# Editing a minibinder against a Streptomyces multi-ubiquitin domain-containing protein

The target was a multi-ubiquitin domain-containing protein from an unclassified Streptomyces.

Target sequence: MSRAAVVTRGTVSLASMKSMRGAEMSDVSAAPGAHQRGYKIVVNTREKTVHKDTLTFEEVVRLAFDPVPSGPNVFITVSFRHAHQKPADGTLSAGESVEIKNGTVFTVVATDKS

Starting binder sequence: DEELREMAFRYILILIMAFQDGVINSLEEFEEKKEIFDEAMKELAPGDETIIRMYDKILKRMREFLEARA

The two are predicted to dock like this:
């Protein structure tokens, strides 16, 4: 029942962050926009690759939890650091979005009841 | 100063987790704990407007959540 209230404390090593390093696919690099390879960000200590310049509150929560916690007593916070905007650090609320870059870090915490 | 900001982020996380784990369940408990957290924030983020805004925004959400449950 309370499984959605878990803050991920998993270990993210420097080696784990290299899983997509150097694997830039020159054959497919012709796509414009947010980079063919996308942006490498961290969500709750886990590396994620996203192919958008901007993430909404809901998109970030979905990156952190699958399924997304829901219900009338669910309290979710999203904090970001090193975003591609000013201020580069802050809290993201429902209905807001944040511009990201390689190295943007999100911390998402959820609870499901009192 | 970047180390202090990292410590302040971690402290805000601890506050969020304490709230979510049921350590704070009423407005009275919230206001009591807030005094302690305010003192710690003064030491971790003196004059750091970004951290202070984050802190205030999170505390406001916590208060609103507790009020809605009353």
């Amino acid at each position: 029942m309370s499984r959605a209230a878990v803050v991920t404390r998993g270990t993210v090593s420097l080696a784990s962050m290299k899983s997509m390093r150097g694997a830039e696919m020159s054959d497919v690099s012709a796509a414009p926009g947010a980079h063919q390879r996308g942006y490498k960000i961290v969500v709750n200590t886990r590396e994620k690759t996203v192919h958008k310049d901007t993430l909404t509150f809901e998109e970030v929560v979905r990156l952190a939890f699958d399924p997304v916690p829901s219900g009338p007593n669910v309290f979710i916070t999203v904090s970001f650091r090193h975003a591609h905007q000013k201020p580069a650090d802050g809290t993201l609320s429902a209905g807001e979005s944040v511009e990201i870059k390689n190295g943007t870090v999100f911390t998402v915490v959820a609870t499901d009841k009192s | 100063d970047e180390e202090l900001r990292e410590m302040a982020f971690r402290y805000i996380l601890i506050l969020i987790m304490a709230f979510q784990d049921g350590v704070i369940n009423s407005l009275e408990e919230f206001e009591e704990k807030k005094e302690i957290f305010d003192e710690a924030m003064k030491e971790l983020a003196p004059g750091d407007e970004t951290i202070i805004r984050m802190y205030d925004k999170i505390l406001k959400r916590m208060r609103e959540f507790l009020e809605a449950r009353a």

All structures and binding effects described here were computed, and none was observed in an experiment.

## Step 1: L13M

The binder's L13, in helix 1, rested against target T107 and was changed to methionine. The predicted outcome for binding was essentially no change, so the starting design remained the running best.

M13 touched target L14 instead. Elsewhere, binder M54 met target T91, and binder R69 hydrogen-bonded to the backbone of target K113. Leucine and methionine are hydrophobic and similar in size, which may explain the tolerance.

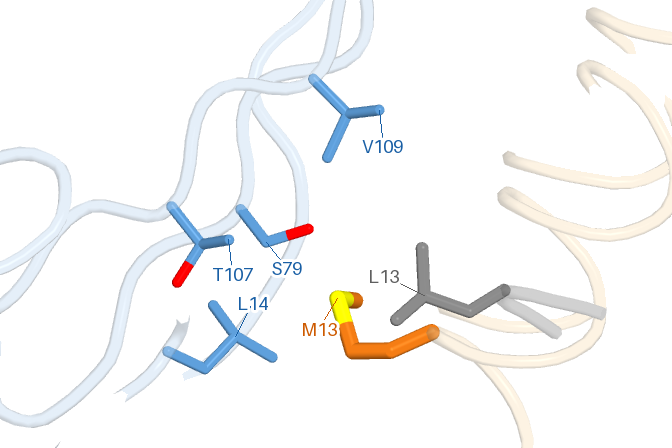
L13M is shown near target L14, S79, T107 and V109, with the old side chain gray, the new one orange and target residues blue. In every panel, a dashed line is a polar contact in that particular model; a bond that most other predictions lack is treated as absent in the text.

## Step 2: Q20K and R69N

Binder Q20, in helix 1, lay against target V109 and T111 and formed hydrogen bonds with T111 and the F75 backbone. Binder R69, in helix 3, had no lasting contact. With Q20K and R69N, predicted binding went up sharply, and this variant became the running best.

K20 stayed against T111 and hydrogen-bonded to the backbone of target A110, while binder M17 reached V109. N69 only grazed target P72 and N73. Lysine can lay its hydrocarbon stem along a strand and offer its amine to a carbonyl, which may have suited this site, but the gain cannot be assigned to either edit alone.

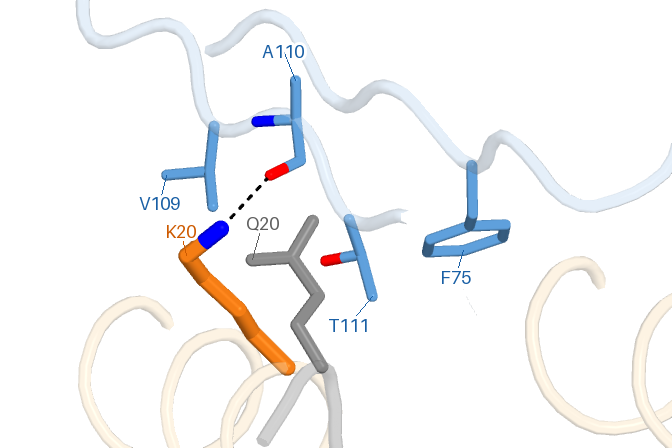
Q20K is shown with target F75, V109, A110 and T111.

## Step 3: I24K

Binder I24, in the loop after helix 1, hydrogen-bonded through its backbone to target K113. For the I24K variant, binding was expected to be much weaker than the running best's, and the edit was dropped.

K24 hardly reached K113. The hydrogen bonds from binder N25 to K113 and from binder K20 to target A110 also disappeared, and added packing at target V109 and T91 did not compensate. A positive charge near K113 may have been repelled, or the loop may have needed isoleucine to hold its shape.

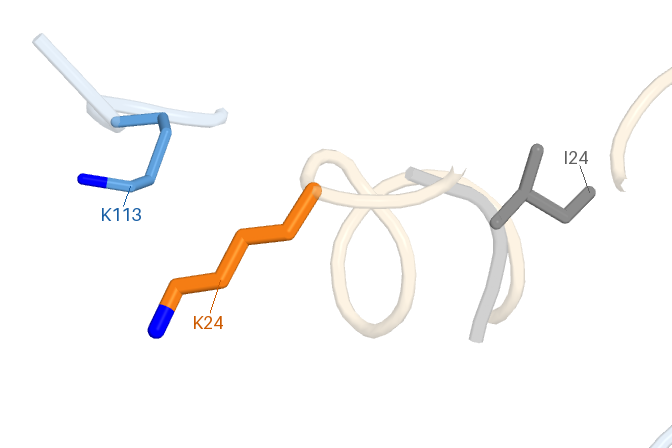
I24K is shown beside target K113, with the old binder laid onto the new pose.

## Step 4: F19L and K20E

In helix 1, binder F19 lay against target F75 and K113, with a backbone hydrogen bond to the latter. Binder K20 contacted target A110 and T111. The verdict on F19L with K20E was a severely impaired binder in the prediction, and neither edit was kept.

The variant could not be placed reliably on the target. Leucine removed an aromatic face, and glutamate cannot donate a hydrogen bond to a backbone carbonyl as lysine can. Either change could have been responsible.

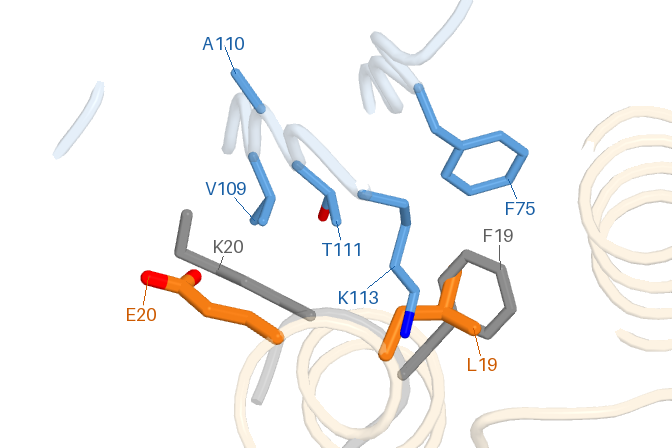
F19L and K20E are shown with target F75, V109, A110, T111 and K113, with the variant laid onto the earlier design's pose.

## Step 5: F19L and F65A

F19L was next paired with F65A in the binder's helix 3. Both phenylalanines had touched target F75 and K113, and F65 also met target N73. The predicted outcome was a steep decline in binding, so the running best stood.

No dependable binding arrangement emerged. Removing both rings probably dismantled a hydrophobic cluster around F75, although the pair did not reveal how much each contributed.

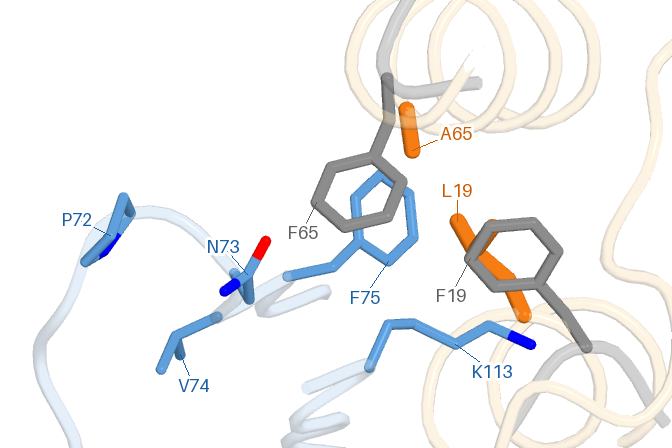
F65A and F19L are shown near target P72, N73, V74, F75 and K113, with the variant laid onto the earlier design's pose.

## Step 6: E35A

Binder E35 sat in helix 2 and made no persistent contact with the target. With E35A, predicted binding went up, and the variant became the running best.

A35 had no persistent contact either, so the interface did not explain the gain. Alanine favors helices and may have steadied the binder's fold, or removing a negative charge may have helped.

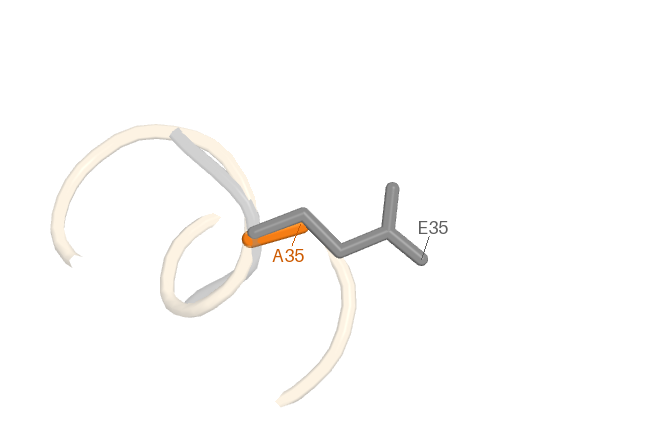
E35A is shown with no target residue close enough to be drawn.

## Step 7: F65L

Binder F65, which leaned on target N73, F75 and K113, was changed to leucine. Binding was expected to be far weaker than the running best's, and F65 was retained.

The variant's position on the target was uncertain. Leucine preserved hydrophobicity but is smaller and lacks a flat ring, suggesting that this site needed phenylalanine's size or shape. That reading also fit the alanine variant in step 5.

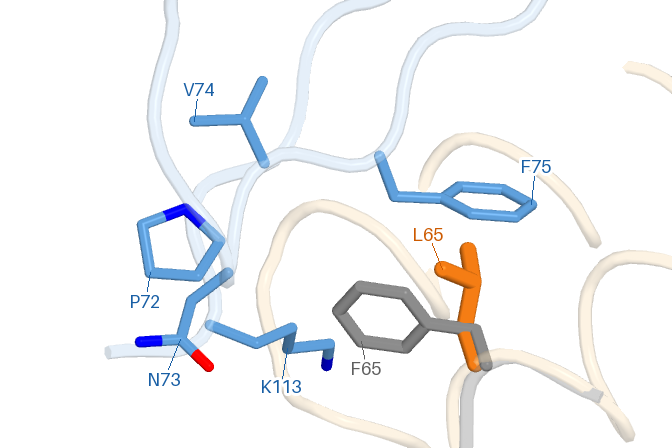
F65L is shown near target P72, N73, V74, F75 and K113, with the variant laid onto the earlier design's pose.

## Step 8: F19M

Binder F19, the other ring against target F75 and K113, was changed to methionine. The computed verdict was a badly impaired binder, and the edit was discarded.

The complex had no trustworthy geometry. A flexible methionine probably could not replace the broad, rigid surface of the ring. Both earlier variants carrying leucine here agreed with this idea, though each included a second edit.

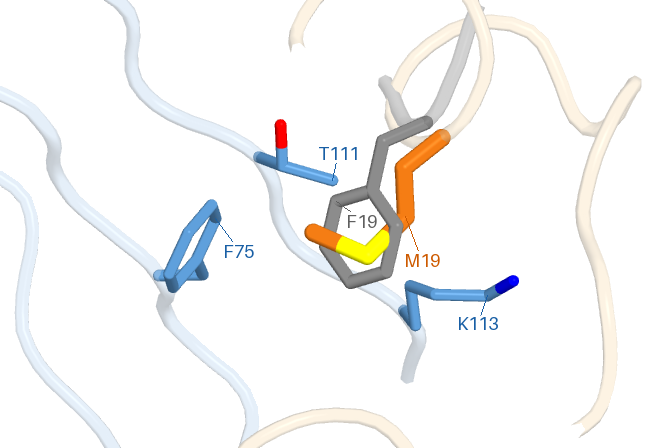
F19M is shown with target F75, T111 and K113.

## Step 9: F9W

Binder F9, in helix 1, contacted target S79 and R81 and was changed to tryptophan. The predicted outcome for binding was an improvement, and F9W joined the running best.

W9 kept both contacts and extended to target F80 and D89. Binder T50 gained contact with target P87, and binder M54 and I58 with target T91, while binder K57 lost a hydrogen bond to target S93. The larger ring probably covered this patch more fully, and aromatic faces generally pair well with arginines such as R81.

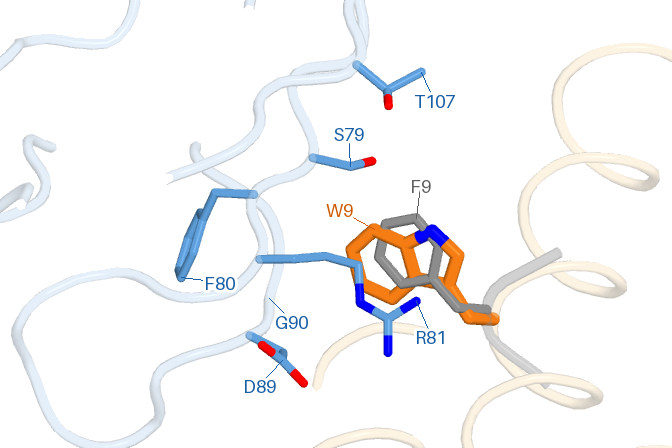
F9W is shown with target S79, F80, R81, D89, G90 and T107.

## Step 10: E32K and R61Q

Binder E32, in helix 2, had no stable target contact. Binder R61, in helix 3, lay along target F75 and hydrogen-bonded to the backbone of target I76. With E32K and R61Q, predicted binding fell far below the running best's, and both were rejected.

K32 remained out of steady contact. Q61 still touched F75 but traded the I76 bond for one to target S93, and binder M54 lost target T91. Glutamine may have been too short to reach the I76 backbone, though the charge reversal at position 32 could also have contributed.

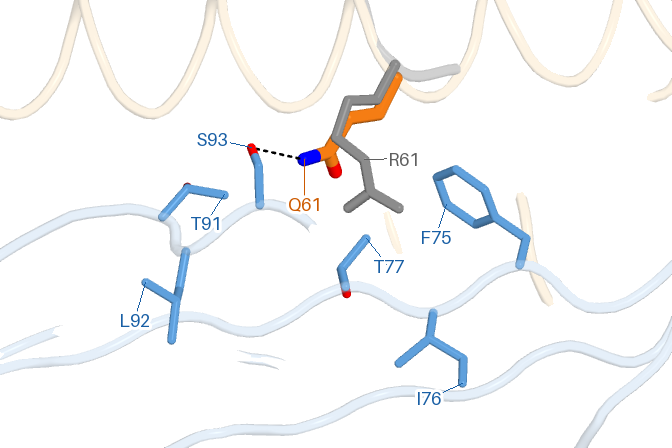
R61Q is shown with target F75, I76, T77, T91, L92 and S93.

## Step 11: M62Y

Binder M62, in helix 3, nestled against target F75. For the M62Y variant, much weaker binding was expected, so the running best was unchanged.

No clear docking arrangement was found. Tyrosine is bulkier and stiffer than methionine and carries a polar hydroxyl. It may have crowded a space already bordered by binder F19 and F65.

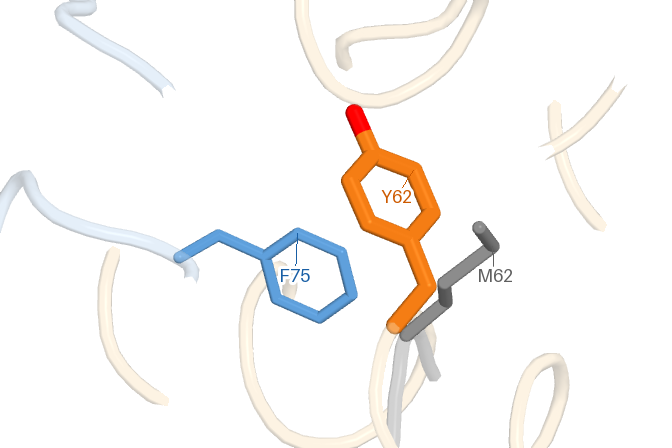
M62Y is shown beside target F75.

## Step 12: W9F and L13M

Binder W9 spanned target S79, F80, R81 and D89, while binder L13 now only brushed target S79 and T107. The predicted verdict on W9F with L13M was a roughly equivalent binder, and neither edit was carried forward.

F9 contacted only S79 and R81, M13 settled against T107, and binder K20 gained target V109. Given step 9, a decline might have been anticipated. The new contacts may have offset the smaller ring, or tryptophan's advantage may have been less secure than it first appeared.

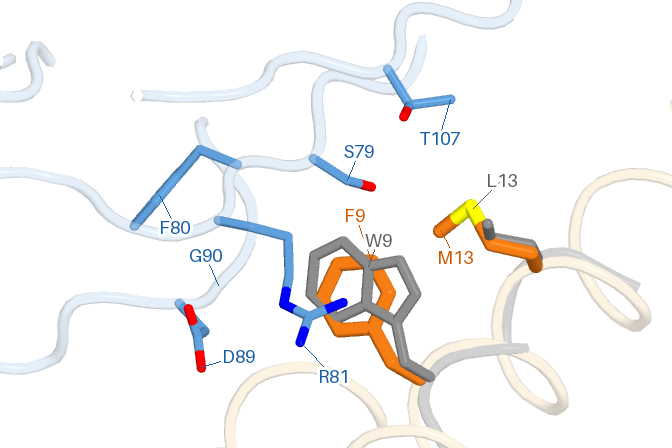
W9F and L13M are shown with target S79, F80, R81, D89, G90 and T107.

## Step 13: M54H

Binder M54, in helix 3, covered target G90 and T91 and was changed to histidine. The predicted outcome was a large decline in binding, and methionine stayed.

H54 kept both contacts and added hydrogen bonds to T91, including its backbone. Binder L13 gained target T107 and binder K57 bonded to target S93, but binder W9 lost target F80 and binder T50 lost target D89. The rigid, polar ring may have disturbed neighboring packing. New hydrogen bonds do not necessarily repay the cost of removing polar groups from water.

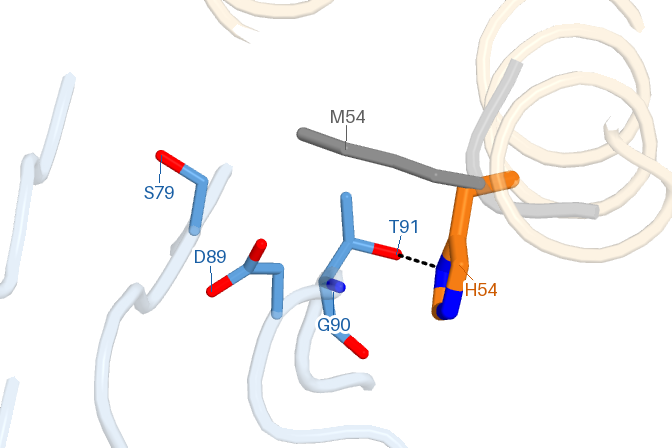
M54H is shown with target S79, D89, G90 and T91.

## Step 14: R61Y and M62F

Binder R61 and M62 both touched target F75, and R61 also bonded to the target I76 backbone. With R61Y and M62F, predicted binding went down heavily, and the pair was set aside.

The variant could not be positioned with any certainty. As in steps 10 and 11, the variants that lost arginine at 61 or gained a ring at 62 fared poorly. Crowding and loss of the backbone bond were both plausible causes, and this pair could not separate them.

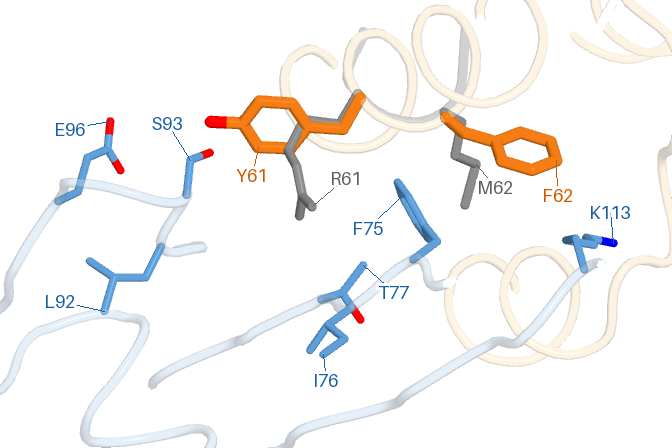
R61Y and M62F are shown near target F75, I76, T77, L92, S93, E96 and K113, with the variant laid onto the earlier design's pose.

## Step 15: L13I and N69H

Binder L13 made only glancing contact with target S79 and T107, as did binder N69 with target P72 and N73. For L13I with N69H, binding was expected to be about on par with the running best's, so neither was adopted.

I13 rested on T107. H69 lay against N73 and hydrogen-bonded to it and to the P72 backbone, while binder T50 lost target D89. Bonds at an exposed helix end compete with water, which may explain why they brought no net gain.

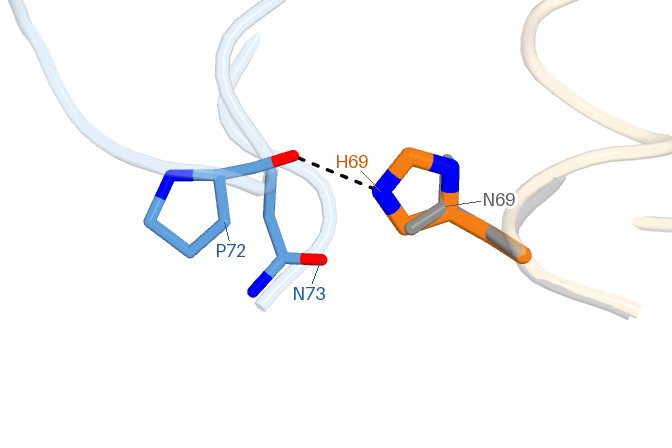
N69H is shown with target P72 and N73, with the old binder laid onto the new pose.

## Step 16: W9L

Binder W9, lying across target S79, F80, R81 and D89, was changed to leucine. The computed verdict was a greatly impaired binder, and W9 was kept.

No reliable bound arrangement was obtained. Since both phenylalanine and tryptophan had been accommodated, the patch beside R81 seemed to need a broad aromatic face rather than hydrophobicity alone.

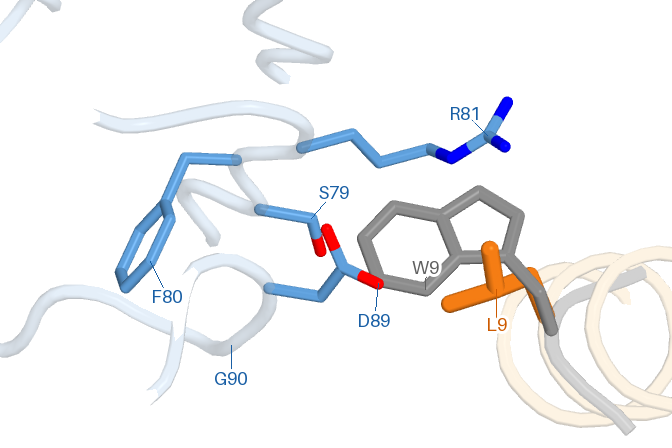
W9L is shown with target S79, F80, R81, D89 and G90.

## Step 17: K20R

Binder K20, which touched target T111 and bonded to the target A110 backbone, was changed to arginine. The predicted outcome for binding was little change, and lysine was retained.

R20 lay against target V109 and T111 without the A110 bond. Binder L13 gained target T107, while binder M17 lost V109. That hydrogen bond therefore seemed dispensable, and a long, positive side chain may have been the more relevant feature.

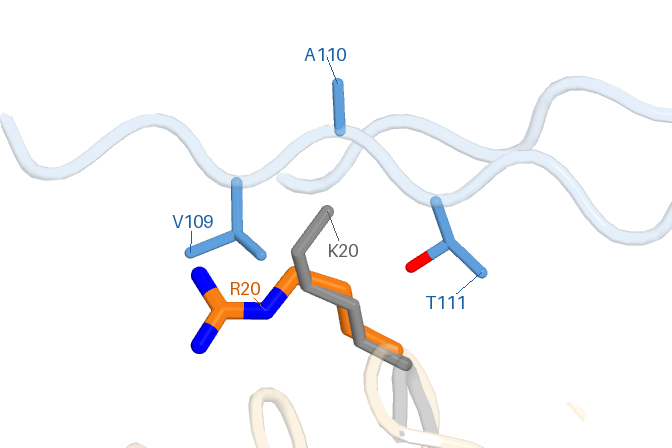
K20R is shown with target V109, A110 and T111.

## The best design

The best design came from step 9 and carried F9W, Q20K, E35A and R69N. It was predicted to bind far better than the starting design, and its interface was modelled with confidence.

Final binder sequence: DEELREMAWRYILILIMAFKDGVINSLEEFEEKKAIFDEAMKELAPGDETIIRMYDKILKRMREFLEANA

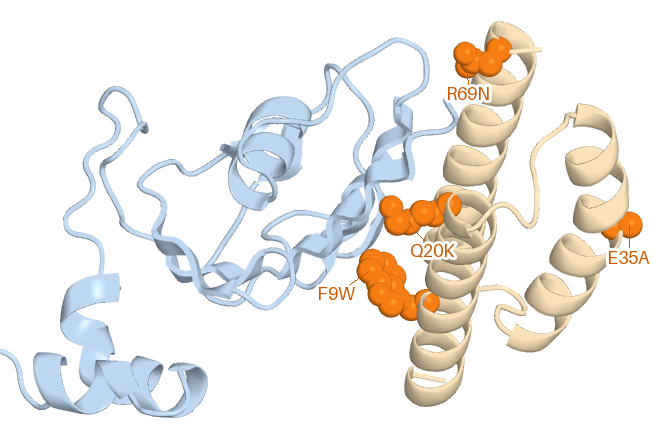
The final complex is shown with the target pale blue, the binder pale orange and the side chains that differ from the start as orange spheres.

## What this target wants from a binder

The predictions favored an interface built from binder helices 1 and 3, with a closely fitted cluster around target F75. They favored phenylalanine at binder positions 19 and 65, and methionine at 62. Arginine at 61, reaching the target I76 backbone, also appeared useful, although it was never changed alone.

Beside target R81, the predictions favored an aromatic residue at binder position 9, with tryptophan tentatively ahead of phenylalanine. Methionine suited position 54 over target G90 and T91. Lysine or arginine suited position 20 near target T111, and isoleucine suited position 24 in the loop that bonded to target K113. Positions 13 and 69 were more permissive, and alanine at 35 helped without steady target contact.

The final model also held salt bridges from binder R5, E6 and K57 to target D89, R81 and E96, respectively, but no edit tested them.

The predictions argued against replacing the rings at binder positions 9, 19 or 65 with aliphatic side chains, and against a ring at 62, histidine at 54 or lysine at 24. Overall, they favored well-fitted packing over simply adding hydrogen bonds.